# Design review: a nanobody against a bacterial DUF2695 domain-containing protein

Target, DUF2695 domain-containing protein: MPSKEEKKRRQTIRKAIVKKQRAQELAQVPISGSDLKDLFAFVDKKLESAGCDHTMRHTLAFLEQRNLAKERIIAWLAEHDGYCDCEVIANVEEHWIEITGDQNA

Starting nanobody, numbered sequentially along the chain: EVQLVESGGGLVQAGGSLRLSCVASGIGANLFFVAWYRQPPGNERDWVATIVGGKIKYADSVKGRFTVSRDNAKNTLYLQMNSLEPEDTATYYCWDILNQIWGQGTLVTVSS

All structures and effects described here are predicted by a model, and none has been measured in the laboratory.

## CDR2 and the target loops at His54 and Tyr83

The first candidate carries T50Y, replacing a CDR2 threonine that rests against target Tyr83. Predicted affinity is higher, and this becomes the parent sequence, on which further candidates are built. Tyr50 keeps the Tyr83 contact and adds a hydrogen bond to the backbone of target His54, so its longer reach probably helps by bridging two target loops.

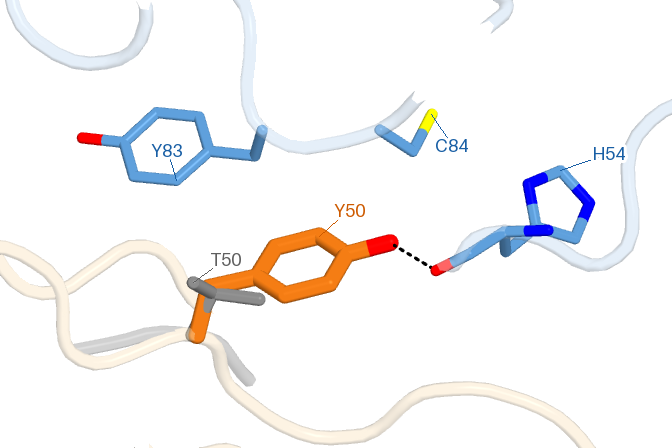
T50Y, with the old side chain in gray, the new one in orange, and target His54, Tyr83 and Cys84 in blue. These views use one predicted model apiece and draw its polar contacts as dashes; only those that persist from model to model count as bonds in the text.

Y50T+V52I+Q100R restores the threonine while changing binder Val52, which touches target Ile74, Ala78 and Tyr83, and binder Gln100, which touches target Leu60. It comes out behind in the prediction. Ile52 adds target Ala75 and Arg100 forms a salt bridge with target Glu64, but the His54 bond from position 50 is gone. Giving up the tyrosine is a plausible cause, though the other substitutions may contribute.

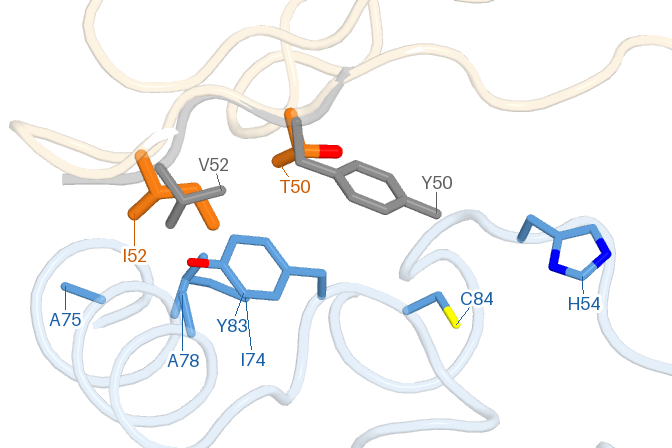
V52I and Y50T beside target His54, Ile74, Ala75, Ala78 and Tyr83.

K57E reverses the charge of a binder lysine that forms salt bridges with target Asp81 and Glu87 and lies against Tyr83. The result is a predicted loss. Glu57 keeps only the Tyr83 contact, and binder Tyr50 loses its bond to target His54. A carboxylate near two acidic residues is probably repelled.

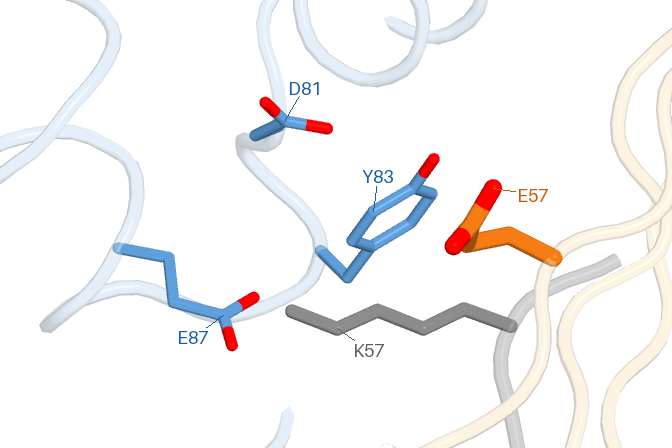
K57E with target Asp81, Tyr83 and Glu87.

## CDR3 and the target helices

Q100Y puts an aromatic ring where the binder's glutamine meets target Leu60. This is computed to be unfavorable. Tyr100 leans on target Arg57 instead, and leaving Leu60 may cost more than the new contact returns.

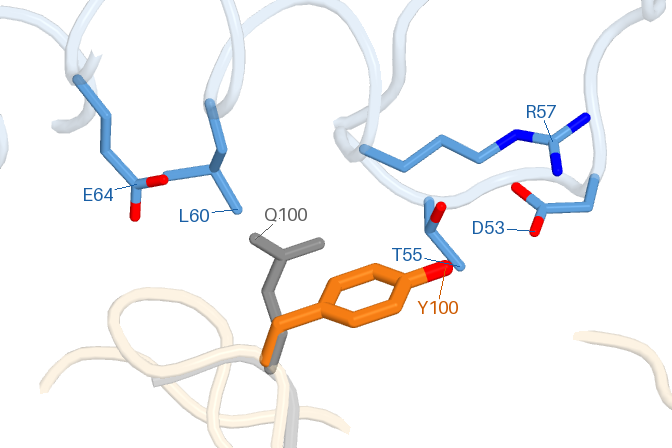
Q100Y near target Thr55, Arg57, Leu60 and Glu64.

Binder Leu98 sits against target Glu71, and L98Y enlarges it. Predicted affinity is lower. Tyr98 touches the same glutamate, so the contacts do not explain the difference.

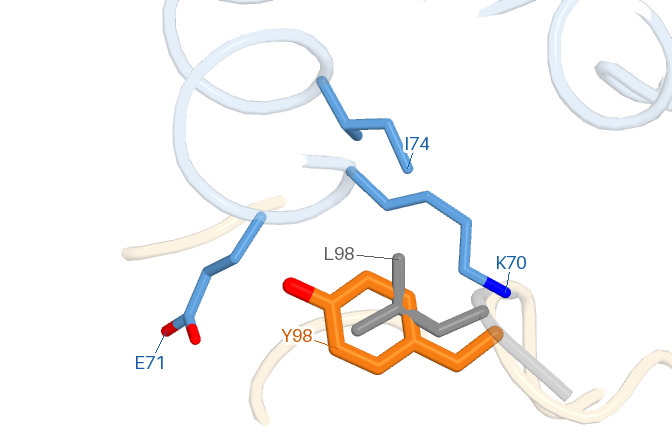
L98Y alongside target Lys70, Glu71 and Ile74.

## The surface from target Glu71 to Tyr83

K57W exchanges the lysine paired with target Asp81 and Glu87 for a large neutral ring. The candidate falls behind in the prediction. Trp57 touches target Ala78, Glu79 and Tyr83, but both salt bridges vanish and the nanobody shifts on the target. Together with K57E, this suggests that positive charge matters here.

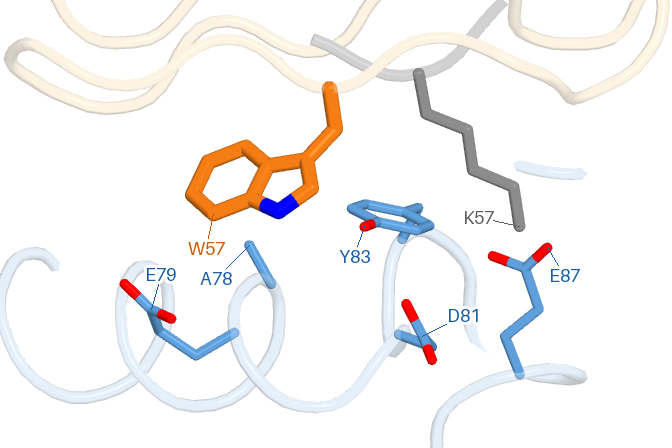
K57W among target Ala78, Glu79, Asp81, Tyr83 and Glu87.

F33P+I97S+Q100N alters three binder residues: Phe33 covers target Glu71, Ile74 and Ala75, Ile97 grazes target Met56 and Leu60, and Gln100 meets that same leucine. The predicted loss is large. The model cannot place this nanobody reliably, leaving new contacts unknown. Removing the ring from the helix, or constraining the backbone with proline, could be responsible, but no substitution is isolated.

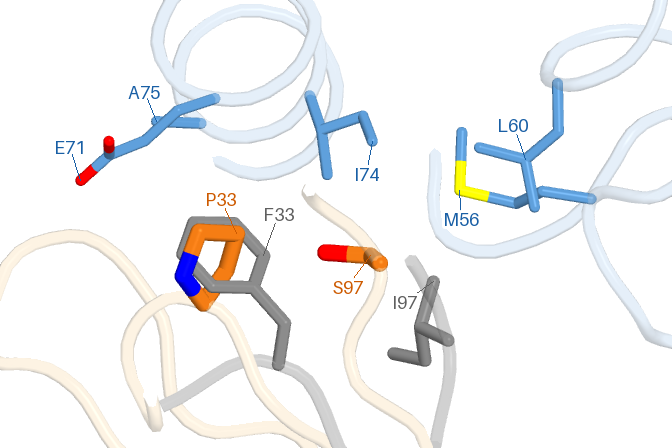
F33P and I97S with target Met56, Leu60, Glu71, Ile74 and Ala75.

Y50W widens the binder ring that links target His54 and Tyr83. It is computed to be unfavorable. Trp50 keeps Tyr83 and reaches target Met56, but makes no bond to the His54 backbone. Tyrosine's hydroxyl appears more useful than extra ring surface.

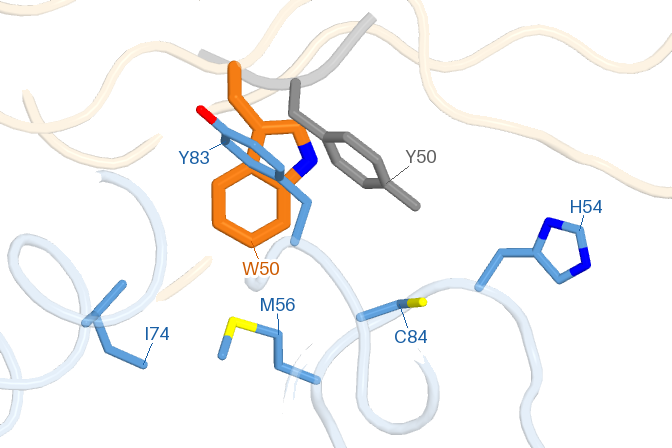
Y50W amid target His54, Met56, Ile74 and Tyr83.

N30D+V52N+K57R changes binder Asn30, which brushes target Glu71, along with Val52 on the target's Ile74, Ala78 and Tyr83 patch and Lys57 at its acidic pair. Predicted affinity is much lower. No dependable arrangement of the complex emerges. A polar amide on a hydrophobic patch and an acid near Glu71 are both possible liabilities, and the arginine's effect cannot be separated from theirs.

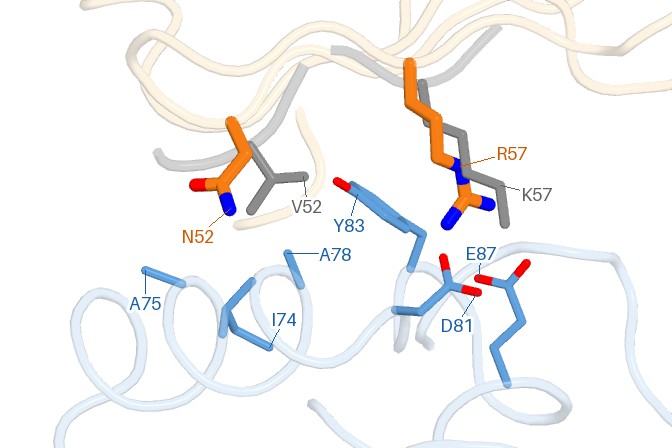
V52N and K57R laid onto the parent sequence's pose, with target Ile74, Ala78, Asp81, Tyr83 and Glu87.

In N30I+Y50W+I97Q, the binder's bridging tyrosine changes together with two residues that only skim the target, Asn30 at Glu71 and Ile97 at Met56 and Leu60. The combination brings a predicted loss. Trp50 touches target His54, Tyr83, Cys84 and Glu87, Gln97 bonds to the backbone of target Met56, and Ile30 stays marginal. However, position 50 loses its hydrogen bond and binder Phe33 leaves target Glu71 and Ala75, which may outweigh the additions.

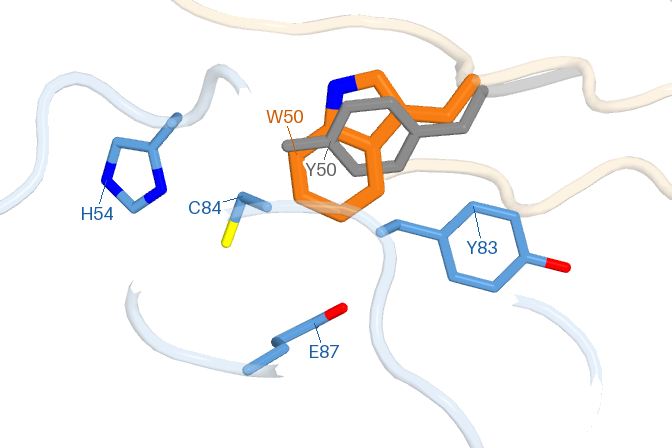
Y50W facing target His54, Tyr83, Cys84 and Glu87.

N30Y changes only the CDR1 asparagine at the fringe of target Glu71. It comes out behind the parent sequence in the prediction. Tyr30 finds no lasting contact, while the hydrogen bond from binder Tyr50 moves from the backbone of target His54 to that of Tyr83. The cost may therefore be indirect.

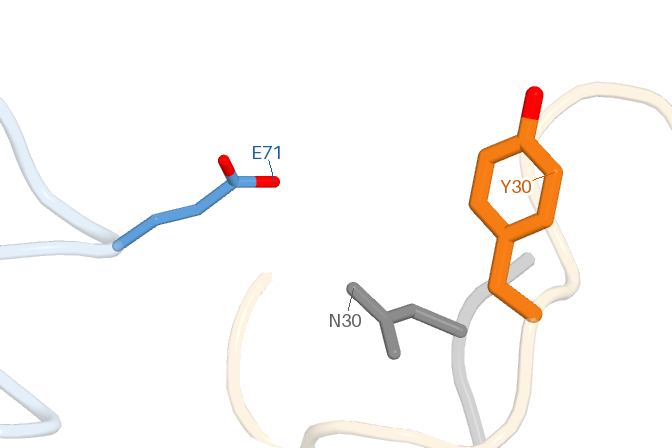
N30Y and target Glu71.

## The two ends of the target's Lys70 to Glu79 helix

L98H places a polar ring where the binder's leucine meets target Glu71. This is computed to be strongly unfavorable. His98 contacts target Lys70 instead, binder Phe33 loses target Ala75, and binder Tyr50 again switches its backbone partner. Alongside L98Y, the result suggests that an aliphatic side chain seats better on this end of the helix.

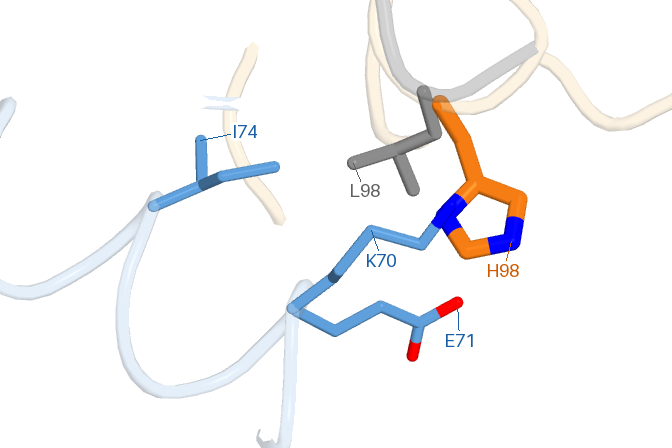
L98H next to target Lys70, Glu71 and Ile74.

At the helix's other end, K55R replaces a CDR2 lysine lying against target Glu79. It yields a predicted gain and joins T50Y in the parent sequence. Arg55 touches the same glutamate, so the contacts offer no clear explanation, although its broad guanidinium group may suit the acid better.

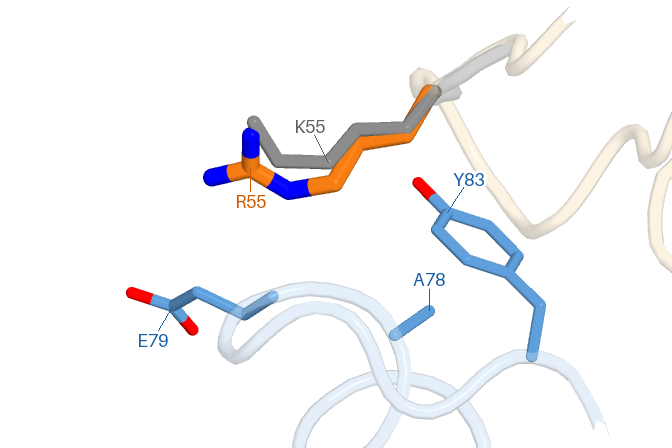
K55R by target Ala78, Glu79 and Tyr83.

F33L+Y50W+L98F changes binder Phe33 on target Glu71, Ile74 and Ala75, binder Tyr50 between the target loops, and binder Leu98, now against target Lys70 and Glu71. The candidate lands far behind in the prediction. Leu33 lacks the Ala75 contact, and Trp50 trades its hydrogen bond for target Met56 and Ala78. Phe98 keeps both neighbors and bonds to Lys70 through its backbone. Disturbing several central contacts at once probably accounts for the size of the loss.

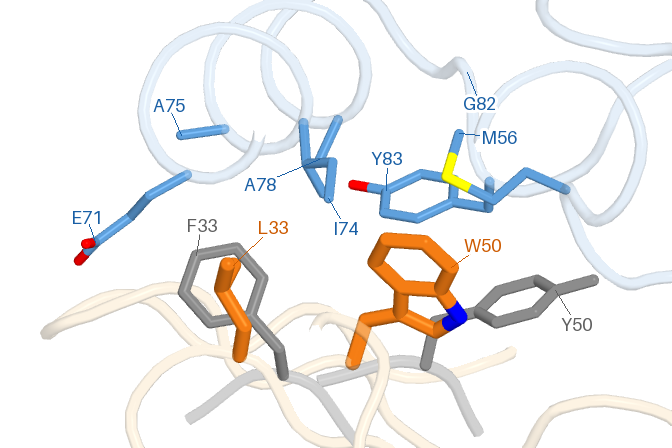
Y50W and F33L with target Met56, Glu71, Ile74, Ala75, Ala78 and Tyr83.

V52I+G53L+W95N involves binder Val52 on target Ile74, Ala78 and Tyr83, binder Gly53, which has no consistent partner, and binder Trp95, which now only grazes target Thr55. Predicted affinity rises, and all three substitutions enter the parent sequence. Ile52 retains Ala78 and Tyr83, Leu53 brushes target Ala75, and Asn95 makes no persistent contact. The backbone of binder Leu98 gains a hydrogen bond to target Lys70. A subtle reseating may help, but that bond also appears in losing candidates, and no single substitution can take the credit.

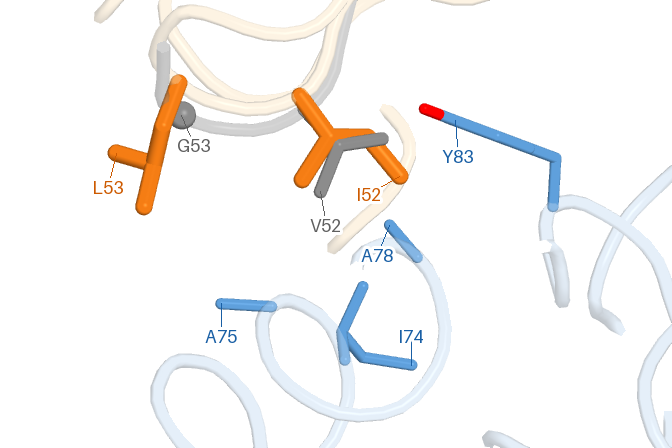
V52I and G53L over target Ile74, Ala75, Ala78 and Tyr83.

Y50K+R55K+N99W replaces the binder's Tyr50 at target His54 and Tyr83, its Arg55, now salt-bridged to target Glu79, and its Asn99, in faint contact with target Lys70. The outcome is a predicted loss. Lys50 bonds to the backbones of both its partners and Trp99 remains peripheral, but Lys55 lacks the salt bridge, and binder Lys57 loses its own to target Asp81. Weaker charge pairing and the missing ring at position 50 could both contribute.

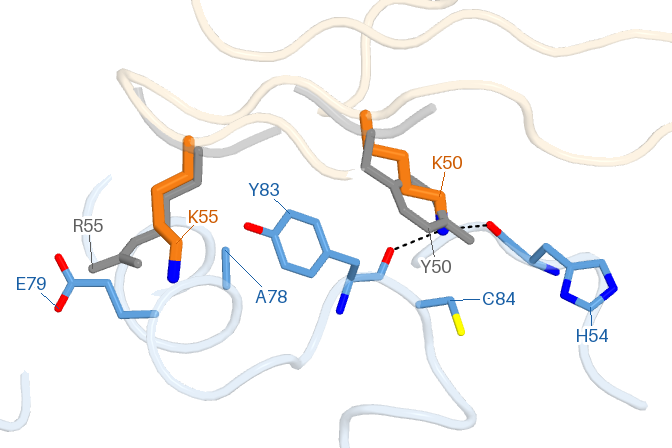
Y50K and R55K near target His54, Ala78, Glu79 and Tyr83.

## CDR1 beside the contact surface

V34M changes a binder valine that has no regular contact with the target. Predicted affinity is essentially unchanged, and the parent sequence keeps valine. Met34 does not engage the target either, which likely explains the indifference, even though neighboring Phe33 loses target Ala75.

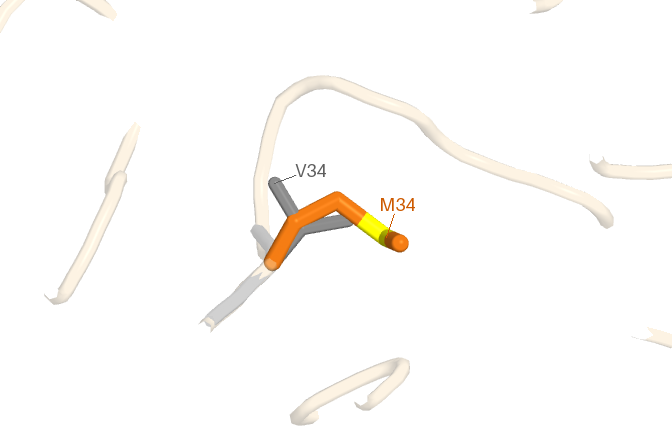
V34M, with no target residue close enough to be drawn.

## What the target wants from a binder

The best design carries T50Y+V52I+G53L+K55R+W95N and comes out far ahead of the starting nanobody in the prediction, with a confidently modelled interface.

Final sequence: EVQLVESGGGLVQAGGSLRLSCVASGIGANLFFVAWYRQPPGNERDWVAYIILGRIKYADSVKGRFTVSRDNAKNTLYLQMNSLEPEDTATYYCNDILNQIWGQGTLVTVSS

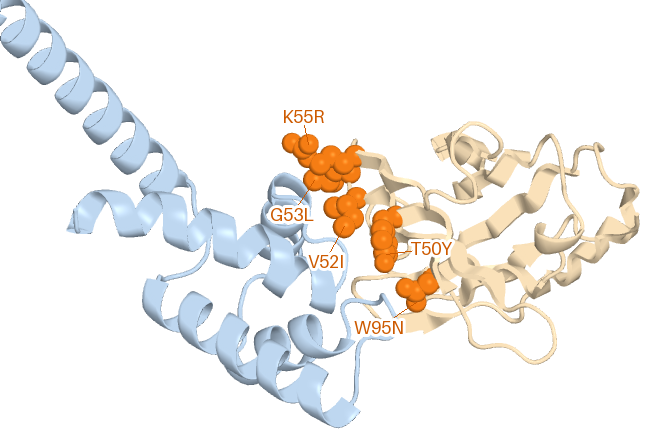
The whole final complex, with the target in pale blue, the binder in pale orange and side chains that differ from the start as orange spheres.

The predictions favor a CDR2 that gathers around target Tyr83 and complements the nearby acids. That means tyrosine at binder position 50 to reach the target's His54 backbone, a branched hydrophobic residue at 52, arginine at 55 for target Glu79, and lysine at 57 for target Asp81 and Glu87. Binder Ile52, Leu53 and Asn95 are supported only as a set.

Along the target helix bearing Glu71 and Ile74, the model prefers leucine at binder position 98 and probably phenylalanine at 33, though the latter is changed only in combinations. Binder Gln100 covers target Leu60, while framework Tyr37, Trp47 and Trp102 hold the target's His54 and Thr55 loop.

The predictions argue against removing the binder's positive charge at 57, or placing tryptophan at 50, polar rings at 98, or tyrosine at 30 or 100. Added bulk and new contacts are generally computed to be a poor exchange for the existing hydrogen bond at 50 or the salt bridges at 57.